Target, the NTP pyrophosphohydrolase MazG putative catalytic core domain-containing protein: MENAEKMINDLRDLCYNEAFKKGWHTDHSGNLLDKNKGEMISLIHSEVSEALEGERKGLMDSHLPHRPMPEVEMADAIIRIMDYCGRWNYDIGGAIIEKLAYNAQRLDHTLEERMKQGGKKF

Starting antibody Fv, numbered sequentially along each chain: VH: QVQLEQSGAEVKKPGSSVKVSCKASGPTFNAYSISWVRQAPGQGLEWMGRISTIAGTTNYAQKFQGRVTFTADKSTATSYMELRSLKSEDTAVYYCARLLYRGAFNILDVWGLGTTVTVSS VL: DIVMTQSPLSLPVIPGEPASISCRSSQSLIRRPPFNYLDWYLQKPGQSPQLLIYLASNRFSGVPDRFSGSGSGTDFTLTISRVEAEDVGVYYCLQNRDSYSLTFGGGTKLEIK

Here is the predicted structure of the unmutated complex.
């Protein structure tokens, strides 16, 4: 919905602005760093990998010990995704809403195709 | 190349409604928003709001909230602006413009030619 | 809503001379530093508006390099280094800070003297 789109983009801006305040996007002179996109994406992957490790071992988070490790590592992944989208001007909120609308239409088409095909697959 | 084709001029009486169409033509029509902008005679540009042509979500400028409705028909690549309870002050040229997202920025890159709406008794 | 104020309202110029148009916003157009979400449009007589500058200082494709944008935060300037006859029209700034609530400035009419 419109509200969800805006809320997601607000979260994007919050995460980016916090990283910017900490100097993670600028050099010593305050100039915007030309960060490697592949490296940033790899760090997102690493957080998801940590979530998997936490699920496999049933771990709690070491810094937020009242929360399961997978919950916190997924939150860390989202924070990195939002920071990435903020740095490169991606409309992640709009993209999610449009993709959800597209997926709903495609699902209806796929169900129609399956009903037409009959049982000849075997 | 994308073009925005708008419906023809309208003459309306106060209190009535008008519905202006904006049809996209060309090789690609998906994944962007349409903004509606009006211009009264001798006056500046006034943003009325936007609609996402894929999601159908809308945002209206505060001045028009409650009086305007945007819709879109994906099958015909056409969006619509309906303005209700018309007053003489609504006499203007009404533009549709594509809000293009190209990753790094959002711009109004393609504009229709405008639709003249005249409200008079 | 973000209010956009342009000055001057009318700008008579002699061809070949520079021109500057000012735009001020009621609040900062920096949603994500260092980006400024301000665009400039030109509406030539009898035509639909056309984009000149986006994100305060970036020229759109096909726009001559005599057009430049500058400024940050709340104060922005469009500069034409050498005005040509084809530059006649009304110039508008547009804030696009969040893409859900856009506001045009009141316009500046550039005229050949």
């Amino acid at each position: 919905m419109e509200n969800a789109e805006k809320m997601i983009n607000d979260l994007r801006d919050l995460c980016y602005n916090e990283a910017f305040k900490k100097g993670w996007h600028t050099d010593h002179s305050g100039n915007l760093l030309d960060k490697n996109k592949g490296e940033m994406i790899s760090l997102i992957h690493s957080e998801v990998s940590e979530a998997l490790e936490g699920e496999r071992k049933g771990l709690m988070d070491s810094h937020l010990p009242h929360r399961p490790m997978p919950e916190v590592e997924m939150a860390d992944a989202i924070i990195r995704i939002m920071d990435y989208c903020g740095r490169w001007n991606y409309d992640i909120g709009g993209a999610i809403i449009e993709k959800l609308a597209y997926n709903a239409q495609r699902l209806d088409h796929t169900l129609e195709e399956r009903m037409k095909q009959g049982g000849k697959k075997f | 190349q994308v073009q925005l084709e708008q419906s023809g001029a309208e003459v309306k009486k106060p209190g009535s409604s008008v519905k202006v169409s904006c049809k996209a033509s060309g090789p690609t029509f998906n994944a962007y928003s349409i903004s509606w902008v009006r211009q009264a005679p001798g006056q500046g540009l006034e943003w009325m709001g936007r609609i996402s042509t894929i999601a159908g979500t809308t945002n209206y400028a505060q001045k028009f909230q409650g009086r305007v409705t945007f819709t879109a028909d994906k099958s015909t690549a056409t969006s619509y602006m309906e303005l209700r309870s018309l007053k003489s002050e609504d006499t203007a040229v009404y533009y549709c413009a594509r809000l293009l997202y190209r990753g790094a920025f959002n711009i109004l890159d393609v504009w229709g030619l405008g639709t003249t709406v005249t409200v008079s008794s | 809503d973000i209010v956009m104020t342009q000055s001057p309202l009318s700008l008579p110029v002699i061809p070949g001379e520079p021109a500057s148009i000012s735009c001020r916003s009621s609040q900062s157009l920096i949603r994500r530093p260092p980006f400024n979400y301000l665009d400039w449009y030109l509406q030539k007589p009898g035509q639909s508006p056309q984009l000149l500058i986006y994100l305060a200082s970036n020229r759109f494709s096909g726009v001559p390099d005599r057009f430049s944008g500058s400024g940050s935060g709340t104060d922005f300037t469009l500069t034409i280094s050498r005005v040509e006859a084809e530059d006649v029209g009304v110039y508008y700034c547009l804030q696009n800070r969040d893409s859900y609530s856009l506001t045009f400035g009141g316009g500046t009419k550039l005229e050949i003297k």

All structures and binding effects here are predicted by a model rather than measured in a laboratory.

## Mutant 1

Q: Heavy-chain A104 grazes target N89, and light-chain R31 forms salt bridges with target D10 and D13. Do A104E and R31K tighten predicted binding?

A: Yes, and this becomes the working design. Heavy-chain E104 pairs with target R12 and hydrogen-bonds to N89, backbone to backbone. Light-chain K31 loses both bridges in this model, but its backbone bonds to target N17. The new charge pair plausibly outweighs the glutamate's closeness to target D13.

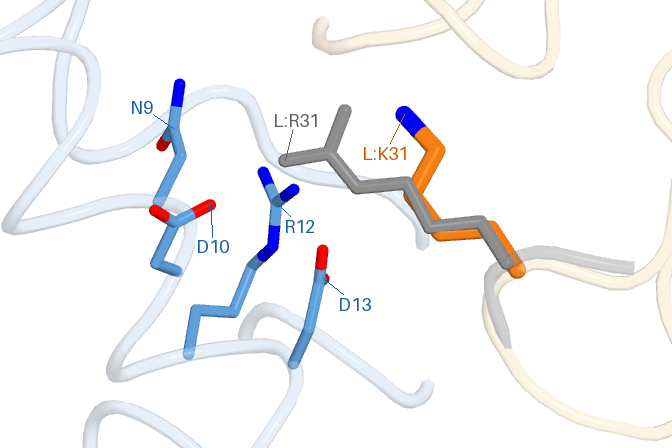
Light-chain R31K near target D10, R12 and D13, with the old side chain gray, the new orange and the target blue. Here and below, any dashes link polar atoms that lie close in one sampled model; the text goes by what most predictions agree on, which may be fewer bonds.

## Mutant 2

Q: Heavy-chain R50 pairs with target E5, and light-chain P34 rests on target L32. Is predicted binding better or worse with R50N and P34L?

A: Far worse. No reliable pose emerges, so new contacts are unknown. Losing the charge or the proline's rigidity could be responsible.

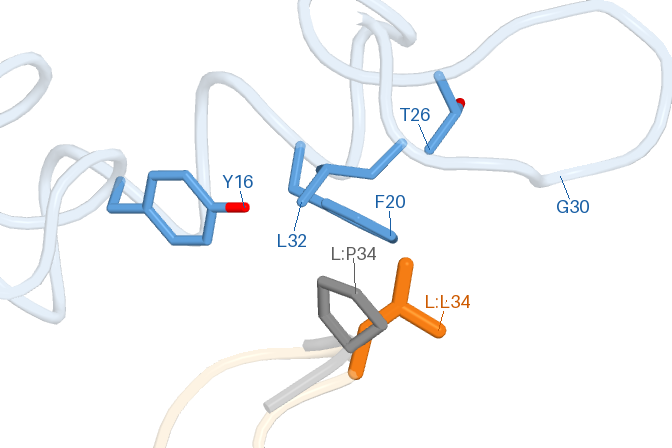
Light-chain P34L near target F20 and L32.

## Mutant 3

Q: Heavy-chain L99 and N106 lack stable contacts, while light-chain Y100 touches target K6. Is predicted affinity lower or higher after L99R, N106L and Y100F?

A: Higher, and all three carry forward. Heavy-chain R99 forms a salt bridge with target D91, while heavy-chain L106 stays unengaged. Light-chain F100 lies against target E2, E5 and K6. Pairing a free acid probably helps, though packing also shifts elsewhere.

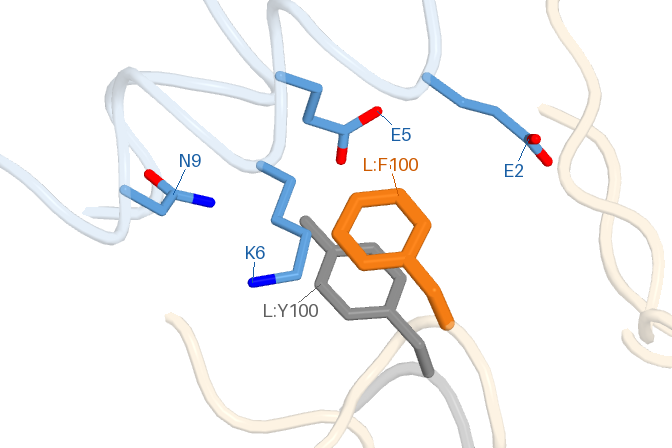
Light-chain Y100F near target E2, E5 and K6.

## Mutant 4

Q: Heavy-chain T57 touches target I97, heavy-chain T58 brushes target E2, and light-chain F35 meets target N89. Do T57A, T58R and F35Y leave modelled binding better or worse?

A: Better, so all three join the working design. Heavy-chain A57 nestles against target E2, which also bonds to heavy-chain R58's backbone. Heavy-chain I54 and A55 gain contact with target E98 and I97. Light-chain Y35 adds a hydrogen bond to target N89, suggesting its hydroxyl suits that amide.

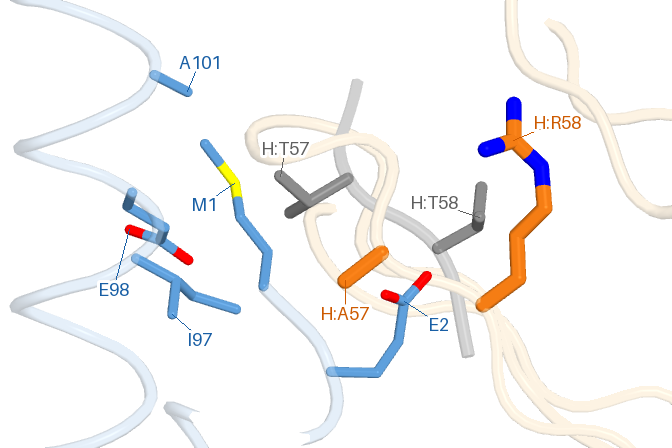
Heavy-chain T57A and T58R near target E2, I97 and E98.

## Mutant 5

Q: Heavy-chain G103 skims target N89 and D91, and light-chain Y35 bonds to target N89. What would G103L and Y35S do?

A: Predicted binding weakens. Heavy-chain L103 only grazes target N89, and light-chain S35 loses contact, probably because serine is too short.

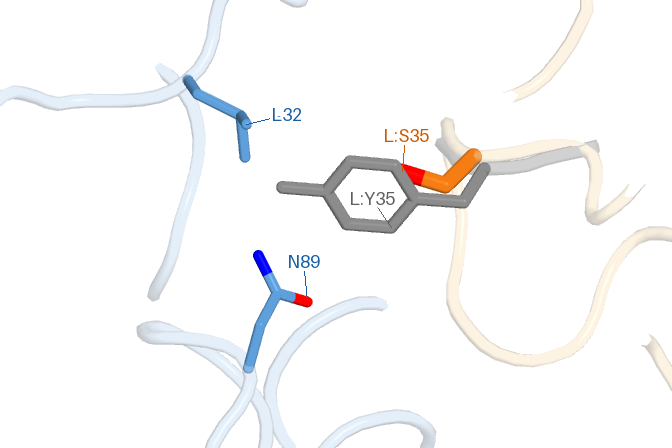
Light-chain Y35S near target L32 and N89.

## Mutant 6

Q: Heavy-chain S52 brushes target E98. Light-chain R32 pairs with target D13 and hydrogen-bonds to G86 and N89, while light-chain F100 touches target E5 and K6. Do S52T, R32L and F100L tighten binding?

A: No, predicted binding is much weaker. Light-chain L32 still packs but makes none of arginine's polar bonds, a likely cost. Light-chain L100 retains only target K6, and heavy-chain T52 has no lasting contact.

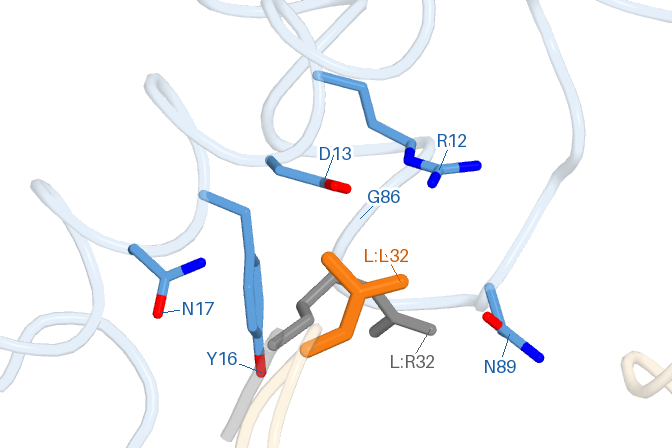
Light-chain R32L near target D13, Y16, G86 and N89.

## Mutant 7

Q: Heavy-chain Y32 grazes target E98. Light-chain P33 rests on target F20, and its backbone bonds to target Y16. Is binding better or worse with Y32V and P33T?

A: Predicted binding drops sharply, and the model cannot place the antibody confidently. Proline may hold its loop in the shape these contacts need.

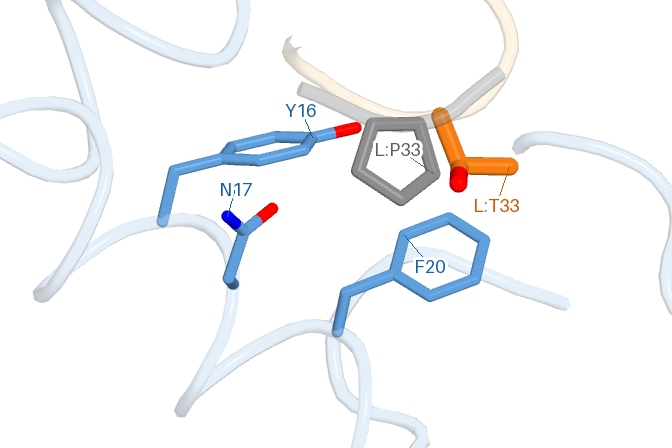
Light-chain P33T near target Y16 and F20.

## Mutant 8

Q: Light-chain R32 engages target D13, Y16, G86 and N89, and light-chain F100 meets target E5 and K6. Is computed affinity lower or higher after R32G and F100Y?

A: Much lower. Light-chain G32 merely skims target Y16 and N17, and heavy-chain E104 loses its salt bridge. Light-chain Y100 hydrogen-bonds to target E5 and N9, apparently too little to replace the arginine's network.

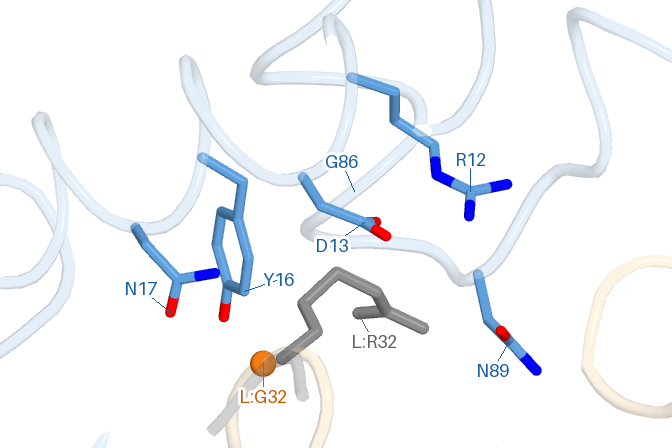
Light-chain R32G near target D13, Y16 and N17.

## Mutant 9

Q: In the working design, heavy-chain E104 pairs with target R12, light-chain K31 pairs with target D13, and light-chain F100 touches target E5 and K6. Do E104D, K31L and F100Y leave predicted binding better or worse?

A: Far worse. Both salt bridges vanish, as does that of heavy-chain R99, although light-chain Y100 gains hydrogen bonds. Heavy-chain D104 touches only target N89. Aspartate may be too short here, and leucine has no charge to offer.

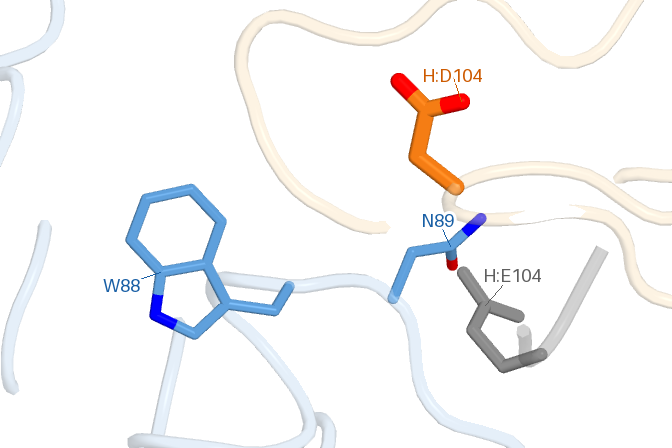
Heavy-chain E104D near target W88 and N89, with the old binder laid onto the new pose.

## Mutant 10

Q: Heavy-chain Y32 and S52 brush target E98, and heavy-chain A55 sits against target I97 and E98. What would Y32F, S52G and A55L do?

A: Predicted binding weakens greatly, with no dependable pose to explain why. Leucine might crowd the target helix where alanine fits.

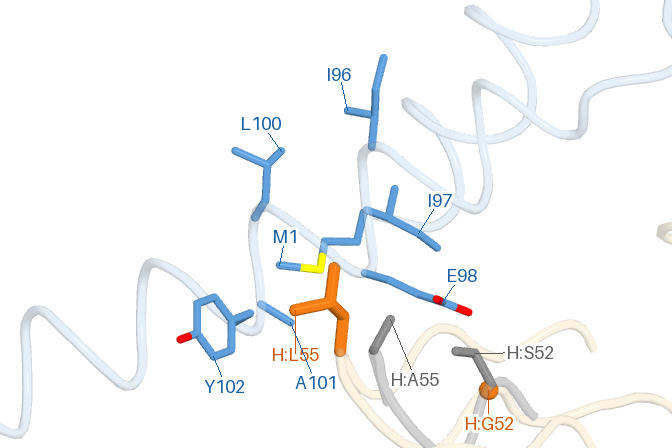
Heavy-chain A55L and S52G near target I97 and E98, laid onto the earlier design's pose.

## Mutant 11

Q: Heavy-chain F105 and light-chain Y35 both lie against target N89. Do F105M and Y35E tighten binding?

A: No, modelled binding is far weaker. Neither new residue holds a contact, and heavy-chain E104 loses its backbone bond to target N89. The rings seem to help seat that asparagine.

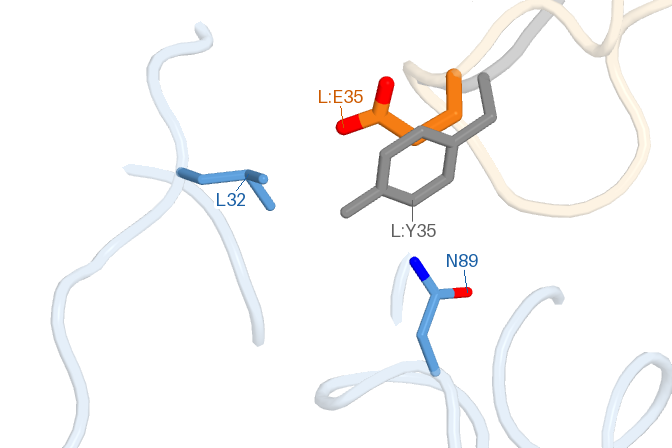
Light-chain Y35E near target L32 and N89.

## Mutant 12

Q: Heavy-chain R50 and R99 pair with target E5 and D91 respectively, and light-chain F100 touches target E5 and K6. Is predicted binding better or worse with R50Y, R99K and F100Y?

A: Much worse. Heavy-chain K99 keeps its bridge and light-chain Y100 bonds to target K6's backbone, but heavy-chain Y50 scarcely reaches target E5. That lost charge pair is the likeliest cause.

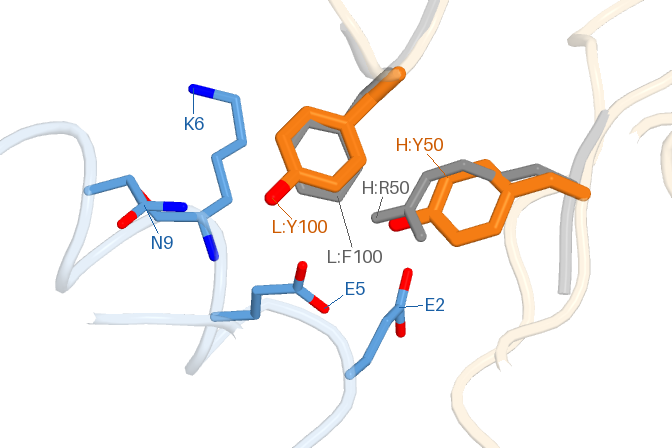
Light-chain F100Y and heavy-chain R50Y near target E5 and K6.

## Mutant 13

Q: Heavy-chain R50, E104 and F105 engage target E5, R12 and N89 respectively. Is predicted affinity lower or higher after R50T, E104S and F105E?

A: Far lower. The pose is uncertain, but removing two charge partners and a ring probably strips away too much support.

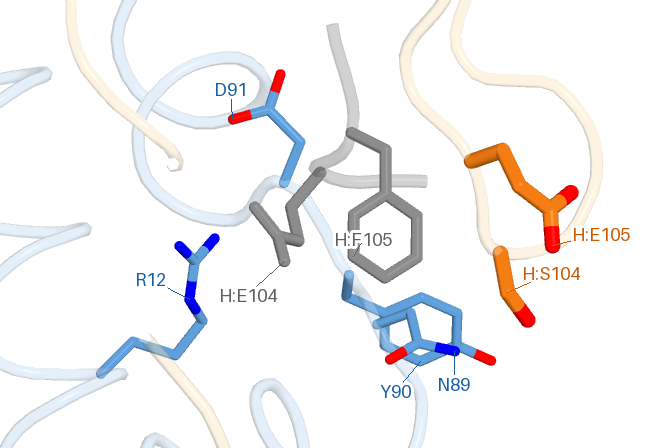
Heavy-chain E104S and F105E near target R12 and N89, laid onto the earlier design's pose.

## Mutant 14

Q: Heavy-chain E104 pairs with target R12, light-chain Y35 bonds to target N89, and light-chain F100 meets target E5 and K6. Do E104I, Y35R and F100L leave computed binding better or worse?

A: Much worse, with no trustworthy pose. Removing an acid and adding a base may be unfavorable around target R12.

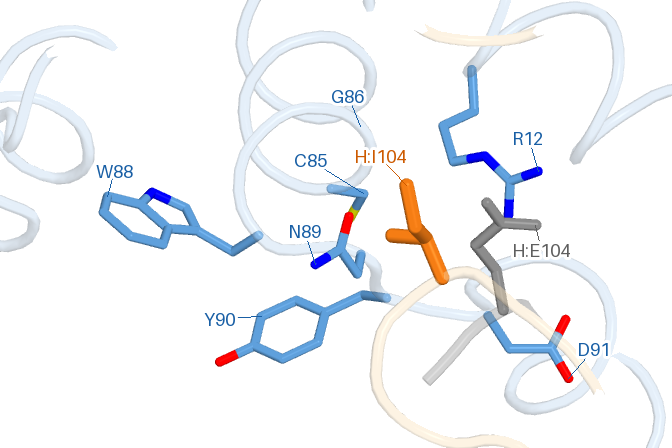
Heavy-chain E104I near target R12, N89 and D91, laid onto the earlier design's pose.

## Mutant 15

Q: Heavy-chain Y32 skims target E98, heavy-chain R58's backbone bonds to target E2, and light-chain R32 bonds to target D13, G86 and N89. What would heavy-chain Y32F and R58G with light-chain R32N do?

A: Predicted binding falls steeply, and the contacts cannot be modelled reliably. Asparagine presumably lacks the reach and charge that target D13 calls for.

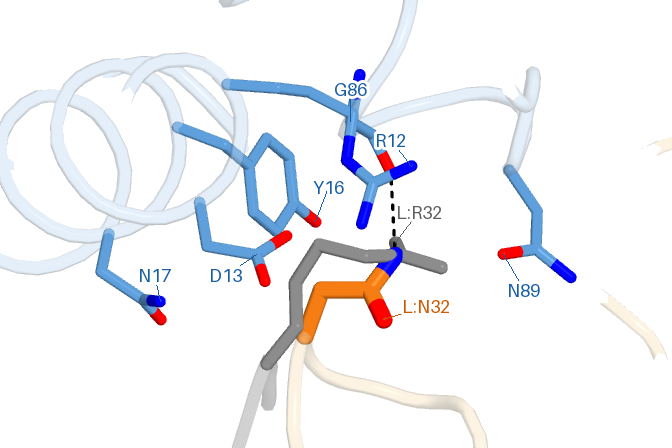
Light-chain R32N near target D13, G86 and N89.

## What the predictions favor

The best design is mutant 4: VH: QVQLEQSGAEVKKPGSSVKVSCKASGPTFNAYSISWVRQAPGQGLEWMGRISTIAGARNYAQKFQGRVTFTADKSTATSYMELRSLKSEDTAVYYCARRLYRGEFLILDVWGLGTTVTVSS VL: DIVMTQSPLSLPVIPGEPASISCRSSQSLIKRPPYNYLDWYLQKPGQSPQLLIYLASNRFSGVPDRFSGSGSGTDFTLTISRVEAEDVGVYYCLQNRDSFSLTFGGGTKLEIK

It carries heavy-chain T57A, T58R, L99R, A104E and N106L with light-chain R31K, F35Y and Y100F. Its modelled interface is confident, and its predicted binding far exceeds the starting design's.

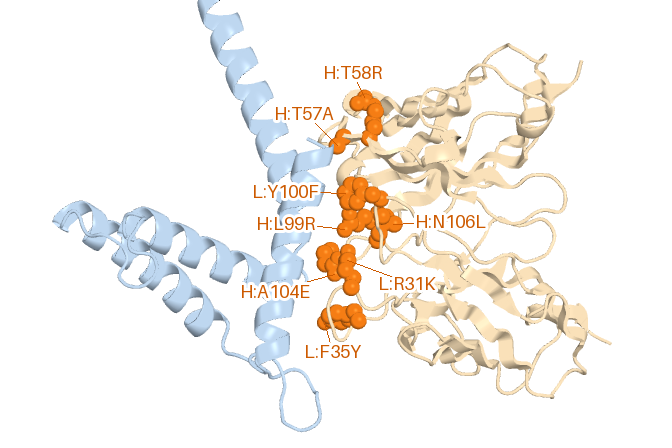
The final complex, with the target pale blue, the binder pale orange and mutated side chains as orange spheres.

Because mutations come in groups, individual roles are inferred. The predictions favor long, complementary charges: heavy-chain R50, R99 and E104 facing target E5, D91 and R12, and light-chain K31 and R32 facing target D13. They also favor rings, with heavy-chain F105 and light-chain Y35 on target N89, light-chain F100 on target E5 and K6, and light-chain P33 and P34 on target F20 and L32. Small residues at heavy-chain 55 and 57 appear to suit the target's helices.

The predictions disfavor neutralizing or shortening the salt-bridging side chains, removing the rings around target N89, replacing the loop prolines and, more tentatively, adding bulk beside target I97.